Mutations in a minibinder against electron transfer flavoprotein subunit beta

A protein surface that mixes exposed loop backbone, charged side chains and nonpolar patches poses several chemical problems at once. A binder must supply hydrogen bond partners, complement the charges and cover the nonpolar groups, all from a single orientation. The site studied here was of this kind, on electron transfer flavoprotein subunit beta from Bradyrhizobium diazoefficiens, and the binder was a 68-residue minibinder. All structures and effects on binding described below came from computational prediction, and none was measured in a laboratory.

Target sequence: MKVLVPVKRVVDYNVKVRVKGDGSGVELANVKMSMNPFDEIAVEEALRLKEGGKATEVVVVSIGPAQASETIRTGLAMGADRGILVKAEGTVEPLAVAKILKKVAEEEQPGLIILGKQAIDDDSNQTGQMLAALLGWSQATFASKLEVEGSDFKVTREVDGGLQTVKLKGPAIVTTDLRLNEPRYASLPNIMKAKKKPIAEKTVADYGVDVTARLEVLKTTEPAGRKAGVKVKDVAELVSKLKNEAGVL

Starting binder sequence: QRVPVEFDFESTDGRLIYVYGRADPEDGEVWIKRLYDADANSDYVDLSDDDLRAIYERAIRLAERALQ

Modelled complex:
């Protein structure tokens, strides 16, 4: 079967984020960008399925600016077969992403879509659920184990109080948990091959999807940093805090 | 044994590349986690085959030294 793996270009998880001076959003200039770590896990799982003879082709798709082709090339360097870039500028909301991915899935006809449960830089986790609803496909979220049984799947996931294993009729959508696998480093031969692997370029207009924002960000603030040198101005204030927390003093 | 390796590399076209990966000098294998152009904001860099070969050789030598 064909496996489709959506991947997102995100701020590298080891980089401090800066807010733009006008408060309109996050400053991305001089910030390192990488593939979303949950999406790396999705690519790795698809590649393991291909190596195990369960998948015949792994296709990586990203929706974003032209630079998202670099994130697609990272997936190709891991061993994916080809890429699809859907060019979109600015922030694309989760429902619009799901509508675009629905169109991609209709064209590509995958038996399985594996995607990250959320992006690390915006905490959105709704895309997989919306996509399954739009396609009418079976889904399992937060997979810690994935097994292929013909055209069907068994997915184990962590739930409150233990593990749950569910059977999905294909075609299906699976979102990853960090425990599913450990993503490979790209071999040098695969990096050389990835330079020549095709990336098809599409636009949002090619799919006729309305990406007009339904949310407007009014303000973004940096988290409170470490308060080095914060002075307790008054010993009485500190003592009062301790007495109140103890409840009997 | 796969040994962690990390180094700066100057490409033949004058780019400064951060290299992070692992090497196994016994099996002659190198795996790359990240290639970064110091002046670009990306985890992927298009390098020539000659530059990739030079990265391979340096990664193997660094891993050999780490195992001594």
């Amino acid at each position: 079967m064909k496996v489709l793996v959506p991947v997102k270009r995100v701020v590298d998880y080891n980089v401090k984020v800066r807010v733009k001076g006008d408060g309109s959003g996050v400053e991305l200039a001089n910030v390192k960008m990488s593939m979303n770590p949950f999406d790396e896990i999705a690519v790795e799982e698809a590649l393991r399925l291909k190596e195990g003879g369960k998948a015949t082709e792994v296709v990586v798709v990203s929706i974003g600016p032209a630079q998202a082709s670099e994130t697609i090339r990272t997936g190709l360097a891991m061993g994916a077969d080809r890429g699809i870039l859907v060019k979109a500028e600015g922030t694309v909301e989760p429902l619009a992403v799901a509508k675009i991915l629905k169109k991609v899935a209709e064209e590509e006809q995958p038996g399985l879509i594996i995607l990250g449960k959320q992006a690390i830089d915006d905490d959105s986790n709704q895309t997989g659920q919306m996509l399954a609803a739009l396609l009418g496909w079976s889904q399992a979220t937060f997979a810690s184990k994935l097994e292929v049984e013909g055209s069907d799947f068994k997915v184990t996931r962590e739930v409150d109080g233990g593990l749950q294993t569910v059977k999905l009729k294909g075609p299906a959508i699976v979102t990853t948990d960090l425990r599913l696998n450990e993503p490979r480093y790209a071999s040098l031969p695969n990096i050389m091959k990835a330079k020549k692997k095709p990336i098809a370029e599409k636009t949002v207009a090619d799919y006729g999807v309305d990406v007009t924002a339904r949310l407007e960000v009014l303000k973004t603030t940096e988290p409170a940093g470490r308060k080095a040198g914060v002075k307790v101005k008054d010993v009485a204030e500190l003592v009062s805090k301790l007495k109140n927390e103890a409840g009997v003093l | 044994q796969r040994v962690p390796v990390e180094f700066d590399f100057e490409s033949t076209d004058g780019r400064l590349i951060y290299v992070y990966g692992r090497a196994d000098p016994e099996d002659g294998e190198v795996w790359i986690k990240r290639l970064y152009d110091a002046d670009a904001n990306s985890d992927y860099v298009d390098l020539s085959d000659d530059d990739l070969r030079a990265i391979y050789e340096r990664a193997i030598r660094l891993a050999e030294r780490a195992l001594q």

Target residues are labelled as such throughout, and all other residues and all mutations belong to the binder. In the starting model, V30 and I32 in the third strand formed backbone hydrogen bonds with target L188 and A186, and D43 in the fourth strand paired similarly with target M33. K33 and D49 formed salt bridges with target E40 and K195, while L52 and Y56 in the helix covered target I191, M192 and L188. Each new design was made from, and compared with, the best design so far.

The first design combined W31A in the third strand with S42R in the fourth, and predicted binding was probably reduced. The tryptophan had lain across target Y185, A186 and S187, whereas alanine reached only target Y185. R42 replaced the serine's hydrogen bond to target E70 with a salt bridge. The new charge pair may have failed to repay the lost aromatic surface, but the two effects were not separated.

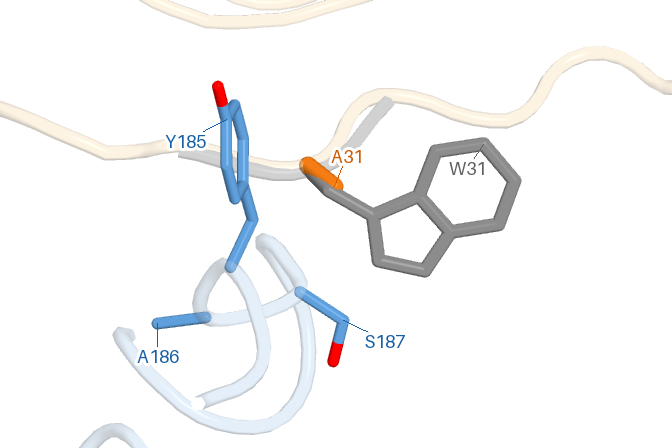
W31A beside target Y185, A186 and S187, with the old side chain in gray, the new one in orange and target residues in blue. These views use one predicted model apiece and draw its polar contacts as dashes; the text counts only contacts that most of the models share.

The loop mutation A40S left predicted binding essentially unchanged. Both residues hydrogen bonded to target K32 through their backbone, an interaction that has no need of the added hydroxyl.

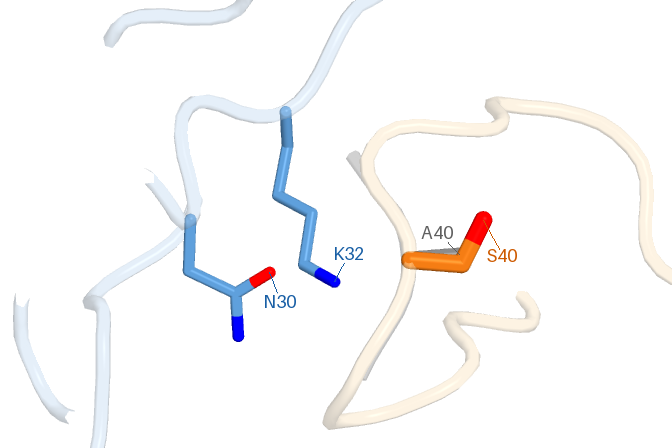
A40S near target N30 and K32, with the old binder superimposed on the new pose.

N41A in the fourth strand, together with Y44Q in the following loop, was computed to be highly unfavorable. N41 had rested against target N30, and Y44 against target E70 and R73. The mutant could not be placed reliably on the target, so its contacts could not be interpreted, and this design alone did not show which mutation mattered.

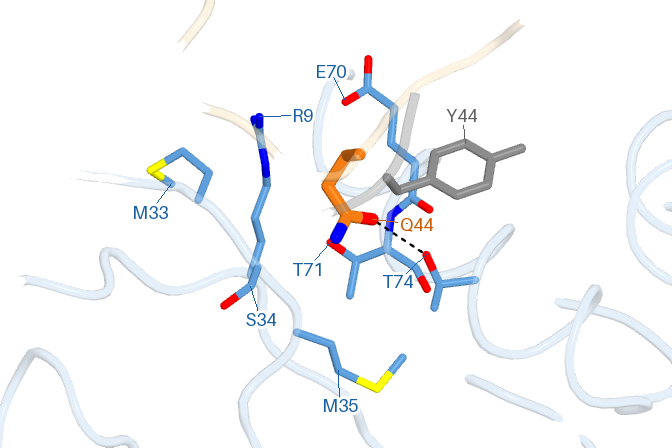
Y44Q with target R9, M33, S34, M35, E70, T71 and T74, the old binder overlaid on the new pose.

Pairing R2V near the amino terminus with G21I in the second strand made predicted affinity fall sharply. R2 had made no persistent target contact, G21 had only grazed target Y185, and the mutant had no dependable binding arrangement. A branched side chain in place of glycine might have disturbed the binder's own packing, although the contacts did not establish a cause.

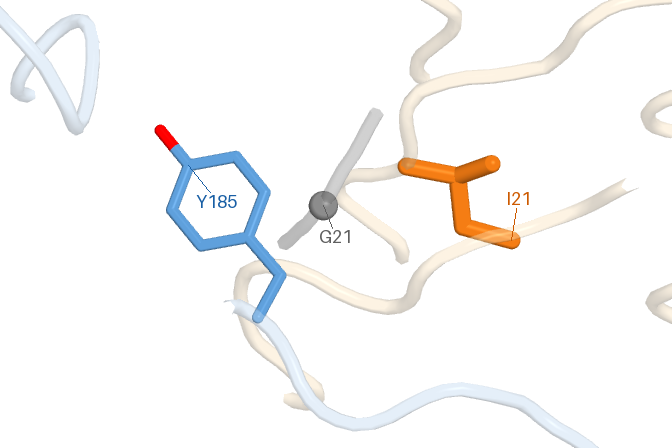
G21I shown with target Y185.

N41T and D43N, both in the fourth strand, made little difference to predicted binding. Position 41 traded its contact with target N30 for a hydrogen bond to target R9 and backbone pairing with target M33. N43 kept the aspartate's contacts with target M33 and S34 but lost the hydrogen bond to target M35, and V30 lost its backbone bond to target L188. These gains and losses may have cancelled.

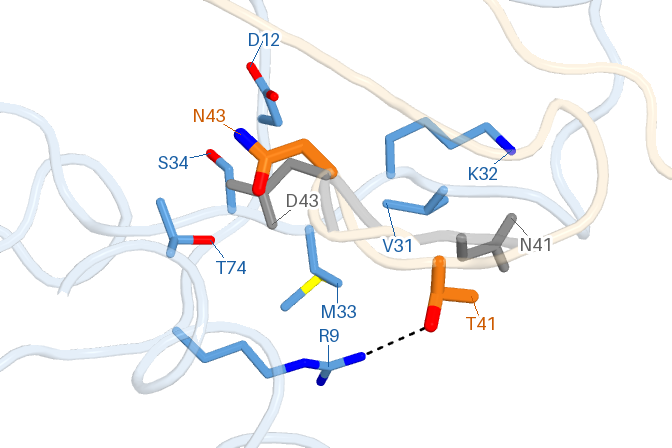
D43N and N41T among target R9, D12, V31, K32, M33, S34 and T74.

A design carrying N41Y and the loop mutation D46Y underperformed in silico. Y41 extended the asparagine's contact with target N30 to target V31 and K32, and Y46 leaned on target K195, which the aspartate had scarcely reached. Elsewhere, I32 lost contact with target L188. Removing a negative charge near a lysine could have cost more than the extra packing returned.

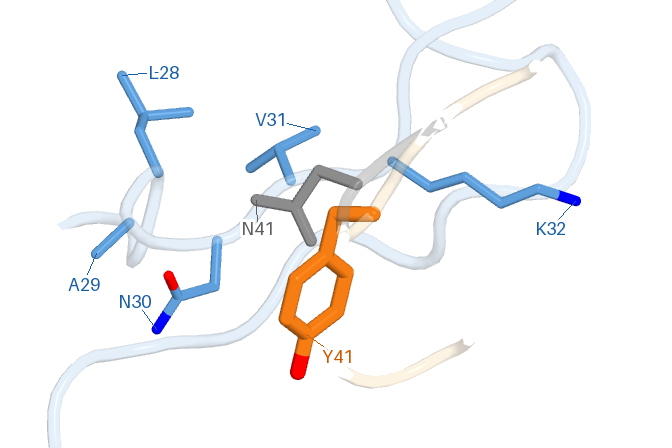
N41Y alongside target L28, A29, N30, V31 and K32.

Y44Q on its own was predicted to weaken binding greatly. Without the tyrosine that had lain against target E70 and R73, the model again found no trustworthy placement for the binder. This mutation was therefore sufficient to produce a loss like that of the earlier N41A and Y44Q pair, suggesting that a flexible polar amide could not stand in for the aromatic ring.

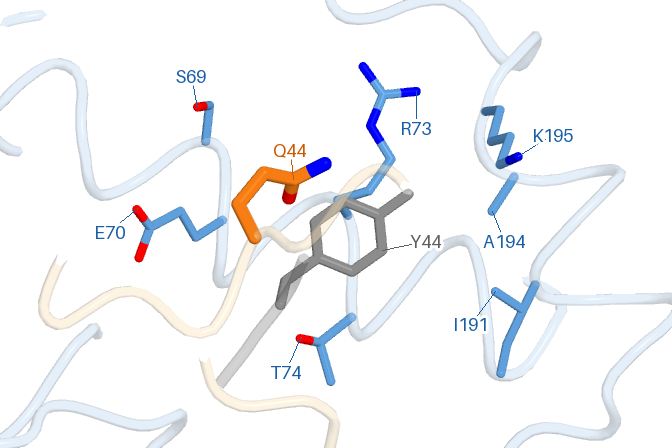
Y44Q with target S69, E70, R73, T74, I191, A194 and K195.

With V30L in the third strand, predicted affinity stayed about level. Leucine preserved the backbone hydrogen bond to target L188 but lost the valine's packing against that residue. The backbone pairing thus appeared to matter more here than the exact fit of the aliphatic side chain.

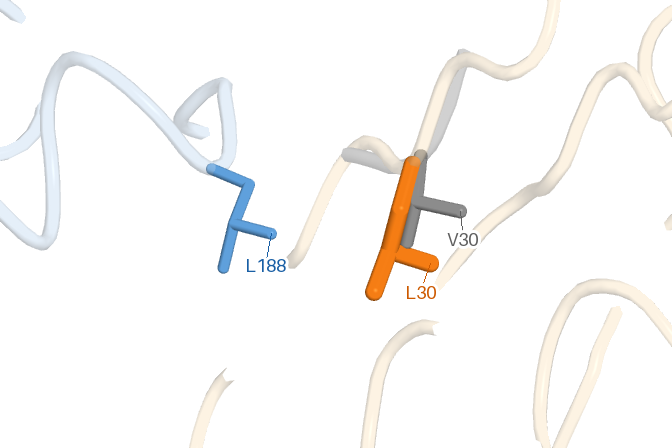
V30L next to target L188.

N41D combined with L47F, in the loop before the helix, was computed to be roughly neutral. In place of the contact with target N30, D41 formed a salt bridge and a backbone hydrogen bond with target R9 and paired with target M33. F47 retained the leucine's backbone bond to target K195. Packing lost between W31 and target A186, and between L52 and target I191, may have offset the new polar contacts.

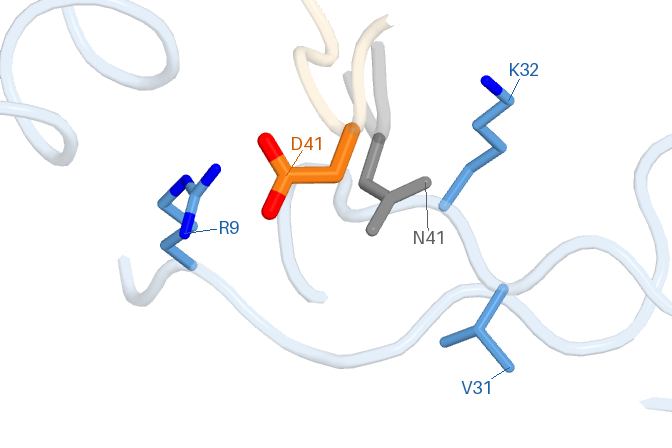
N41D near target R9, V31 and K32, with the old binder superimposed on the new pose.

A40Q reduced predicted binding. Glutamine lost the backbone hydrogen bond to target K32 and found no lasting contact of its own. Since both alanine and serine had supported that bond, a small residue may better suit this loop's approach to the target.

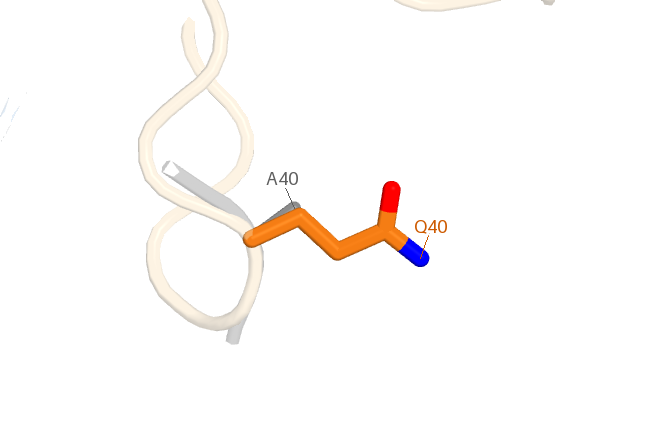
A40Q, with no target residue near enough to be drawn.

N41Y alone performed about as well in silico as the best design so far. The ring again spread from target N30 to target V31 and K32, and this time the backbone also paired with target M33. Tolerance of this tyrosine pointed to D46Y, alone or in combination, as the liability in the earlier double tyrosine design.

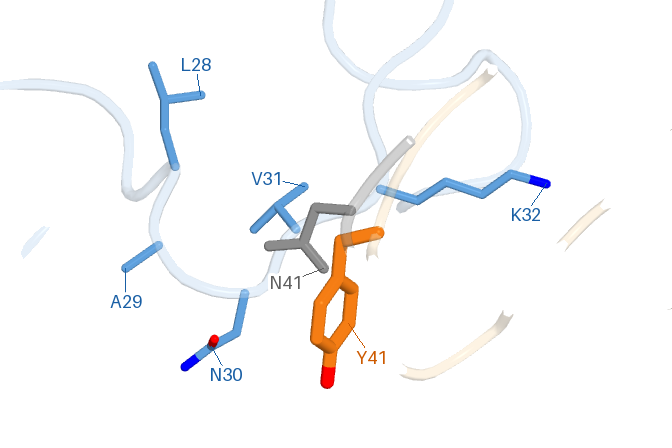
N41Y with the target segment from L28 to K32.

N41Q was computed to be probably unfavorable. Glutamine exchanged the contact with target N30 for hydrogen bonds to the backbone of target V31 and M33. The binder also shifted, separating W31 from target A186 and L52 from target M192. Those same contacts had been lost with V30L at no evident cost, so they did not clearly explain the result. The starting sequence remained the best design so far.

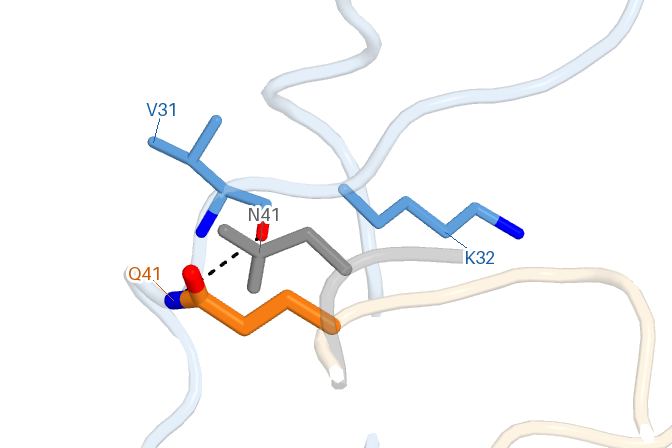
N41Q beside target V31 and K32, the old binder overlaid on the new pose.

I32A in the third strand and A38S in the following loop together improved predicted binding. Alanine kept the backbone bond to target A186 while giving up the isoleucine's contacts with target L188 and I191, and L35 now met target I191. A38 had only brushed target K32, and S38 had no persistent partner. A smaller residue at position 32 may have let the strand settle more comfortably, but neither mutation was tested alone. Both were carried forward in the new best design so far.

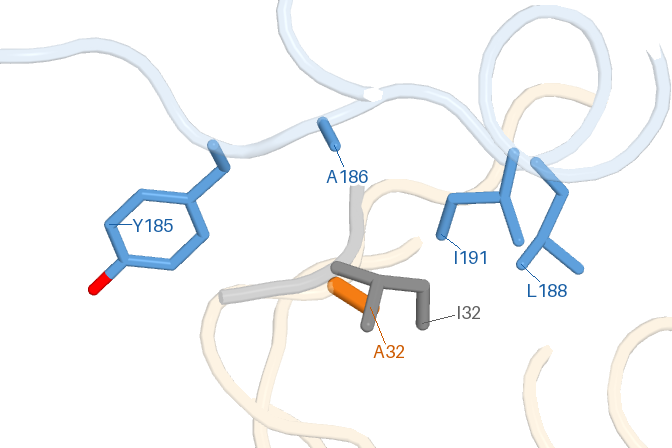
I32A with target Y185, A186, L188 and I191.

When V30F and W31Y were introduced into this background, predicted affinity fell. F30 only skimmed target A186, S187 and L188, and it lacked the valine's backbone bond to the last of these. Y31 kept the tryptophan's contacts with target Y185 and S187 but not with target A186. A bulky ring at position 30 may have disrupted the pairing that valine and leucine allowed, though Y31 could also have contributed.

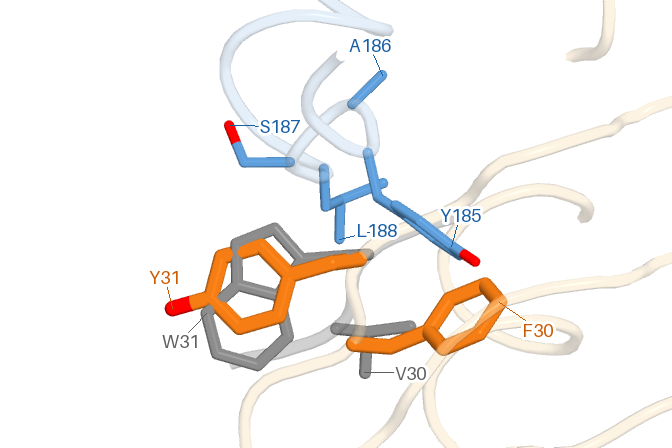
W31Y and V30F beside target Y185, A186, S187 and L188.

Q1G at the amino terminus, together with L47F, was predicted to weaken binding. Neither residue at position 1 engaged the target steadily, and position 47 kept its backbone bond to target K195. Farther away, Y44 lost contact with target E70 and D49 with target M192. The local contacts offered no explanation, and L47F had earlier been part of a neutral pair, so the cause remained unresolved.

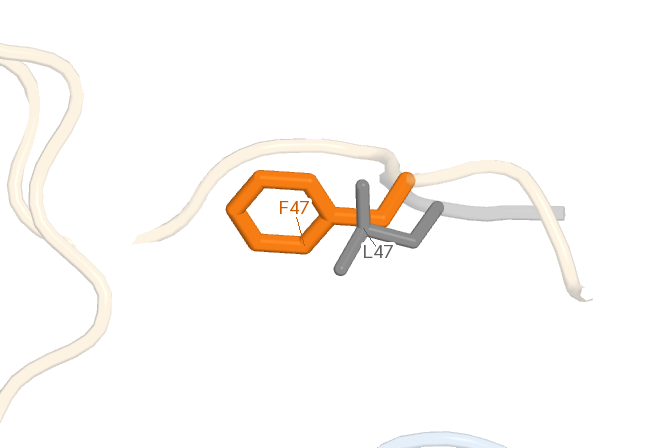
L47F, with no target residue within drawing distance.

The single mutation L47Q outperformed the best design so far in silico. The backbone bond to target K195 persisted, but the binder moved on the target. Y36, N41 and D43 gained hydrogen bonds to target M33, N30 and T74, respectively, while Y44 left target E70 and R73. A polar side chain may have suited this loop better than leucine or phenylalanine, acting indirectly through the altered pose. L47Q was retained alongside I32A and A38S.

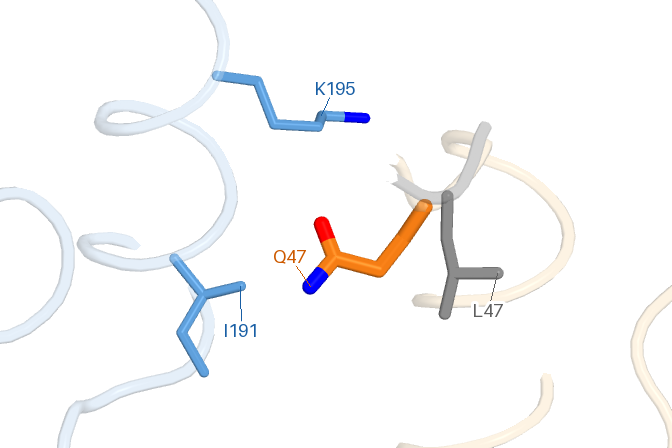
L47Q near target I191 and K195.

With L16E in the second strand and Y44F added, predicted affinity rose. Position 16 had no steady target contact before or after. Y44 had also lacked one in the preceding design, but the pose shifted again and F44 nestled against target T74, A77, A186 and I191. Removing the hydroxyl plausibly let the ring enter this largely nonpolar patch without burying a polar group, which would also fit the poor predictions for glutamine. A contribution from L16E could not be excluded, and both mutations were kept.

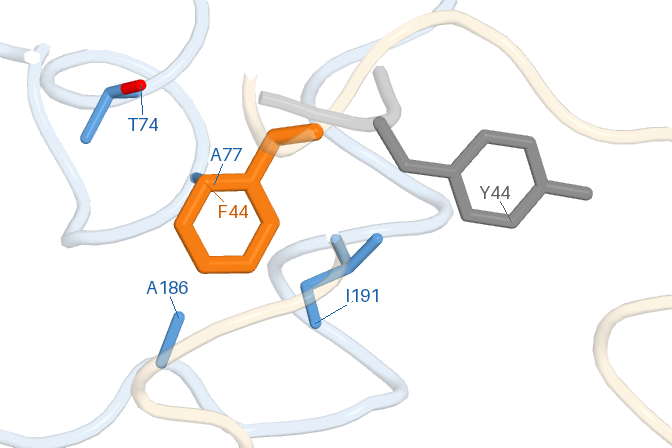
Y44F among target T74, A77, A186 and I191.

The best design overall carried L16E, I32A, A38S, Y44F and L47Q. Its predicted binding was greatly improved over the start, and its interface was modelled with confidence.

Final binder sequence: QRVPVEFDFESTDGREIYVYGRADPEDGEVWAKRLYDSDANSDFVDQSDDDLRAIYERAIRLAERALQ

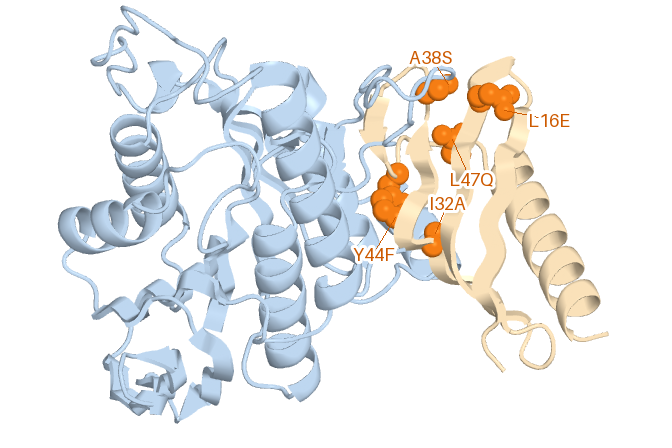
The whole final complex, with the target in pale blue, the binder in pale orange and side chains that differ from the start as orange spheres.

Taken together, the predictions favored a binder strand that paired its backbone with target A186 and L188. This strand fared best with a modest aliphatic residue at position 30, tryptophan at 31 over target Y185 to S187, and alanine at 32, although the evidence for the last two came from paired mutations. Position 44 called for an aromatic ring, with phenylalanine reaching the patch around target A77 and I191, while L52 and Y56 covered the neighboring nonpolar helix surface. Around this core, K33, R34, D46 and D49 formed salt bridges with target E40, D12, R73 and K195, respectively, and glutamine was preferred at position 47.

The predictions argued most strongly against glutamine at position 44 and the combination of R2V with G21I. They also disfavored glutamine at position 40 and, less certainly, a ring at 30, a smaller residue at 31 or tyrosine in place of D46. Position 41 tolerated several side chains, though probably not glutamine, and extra contacts there brought no computed gain in affinity.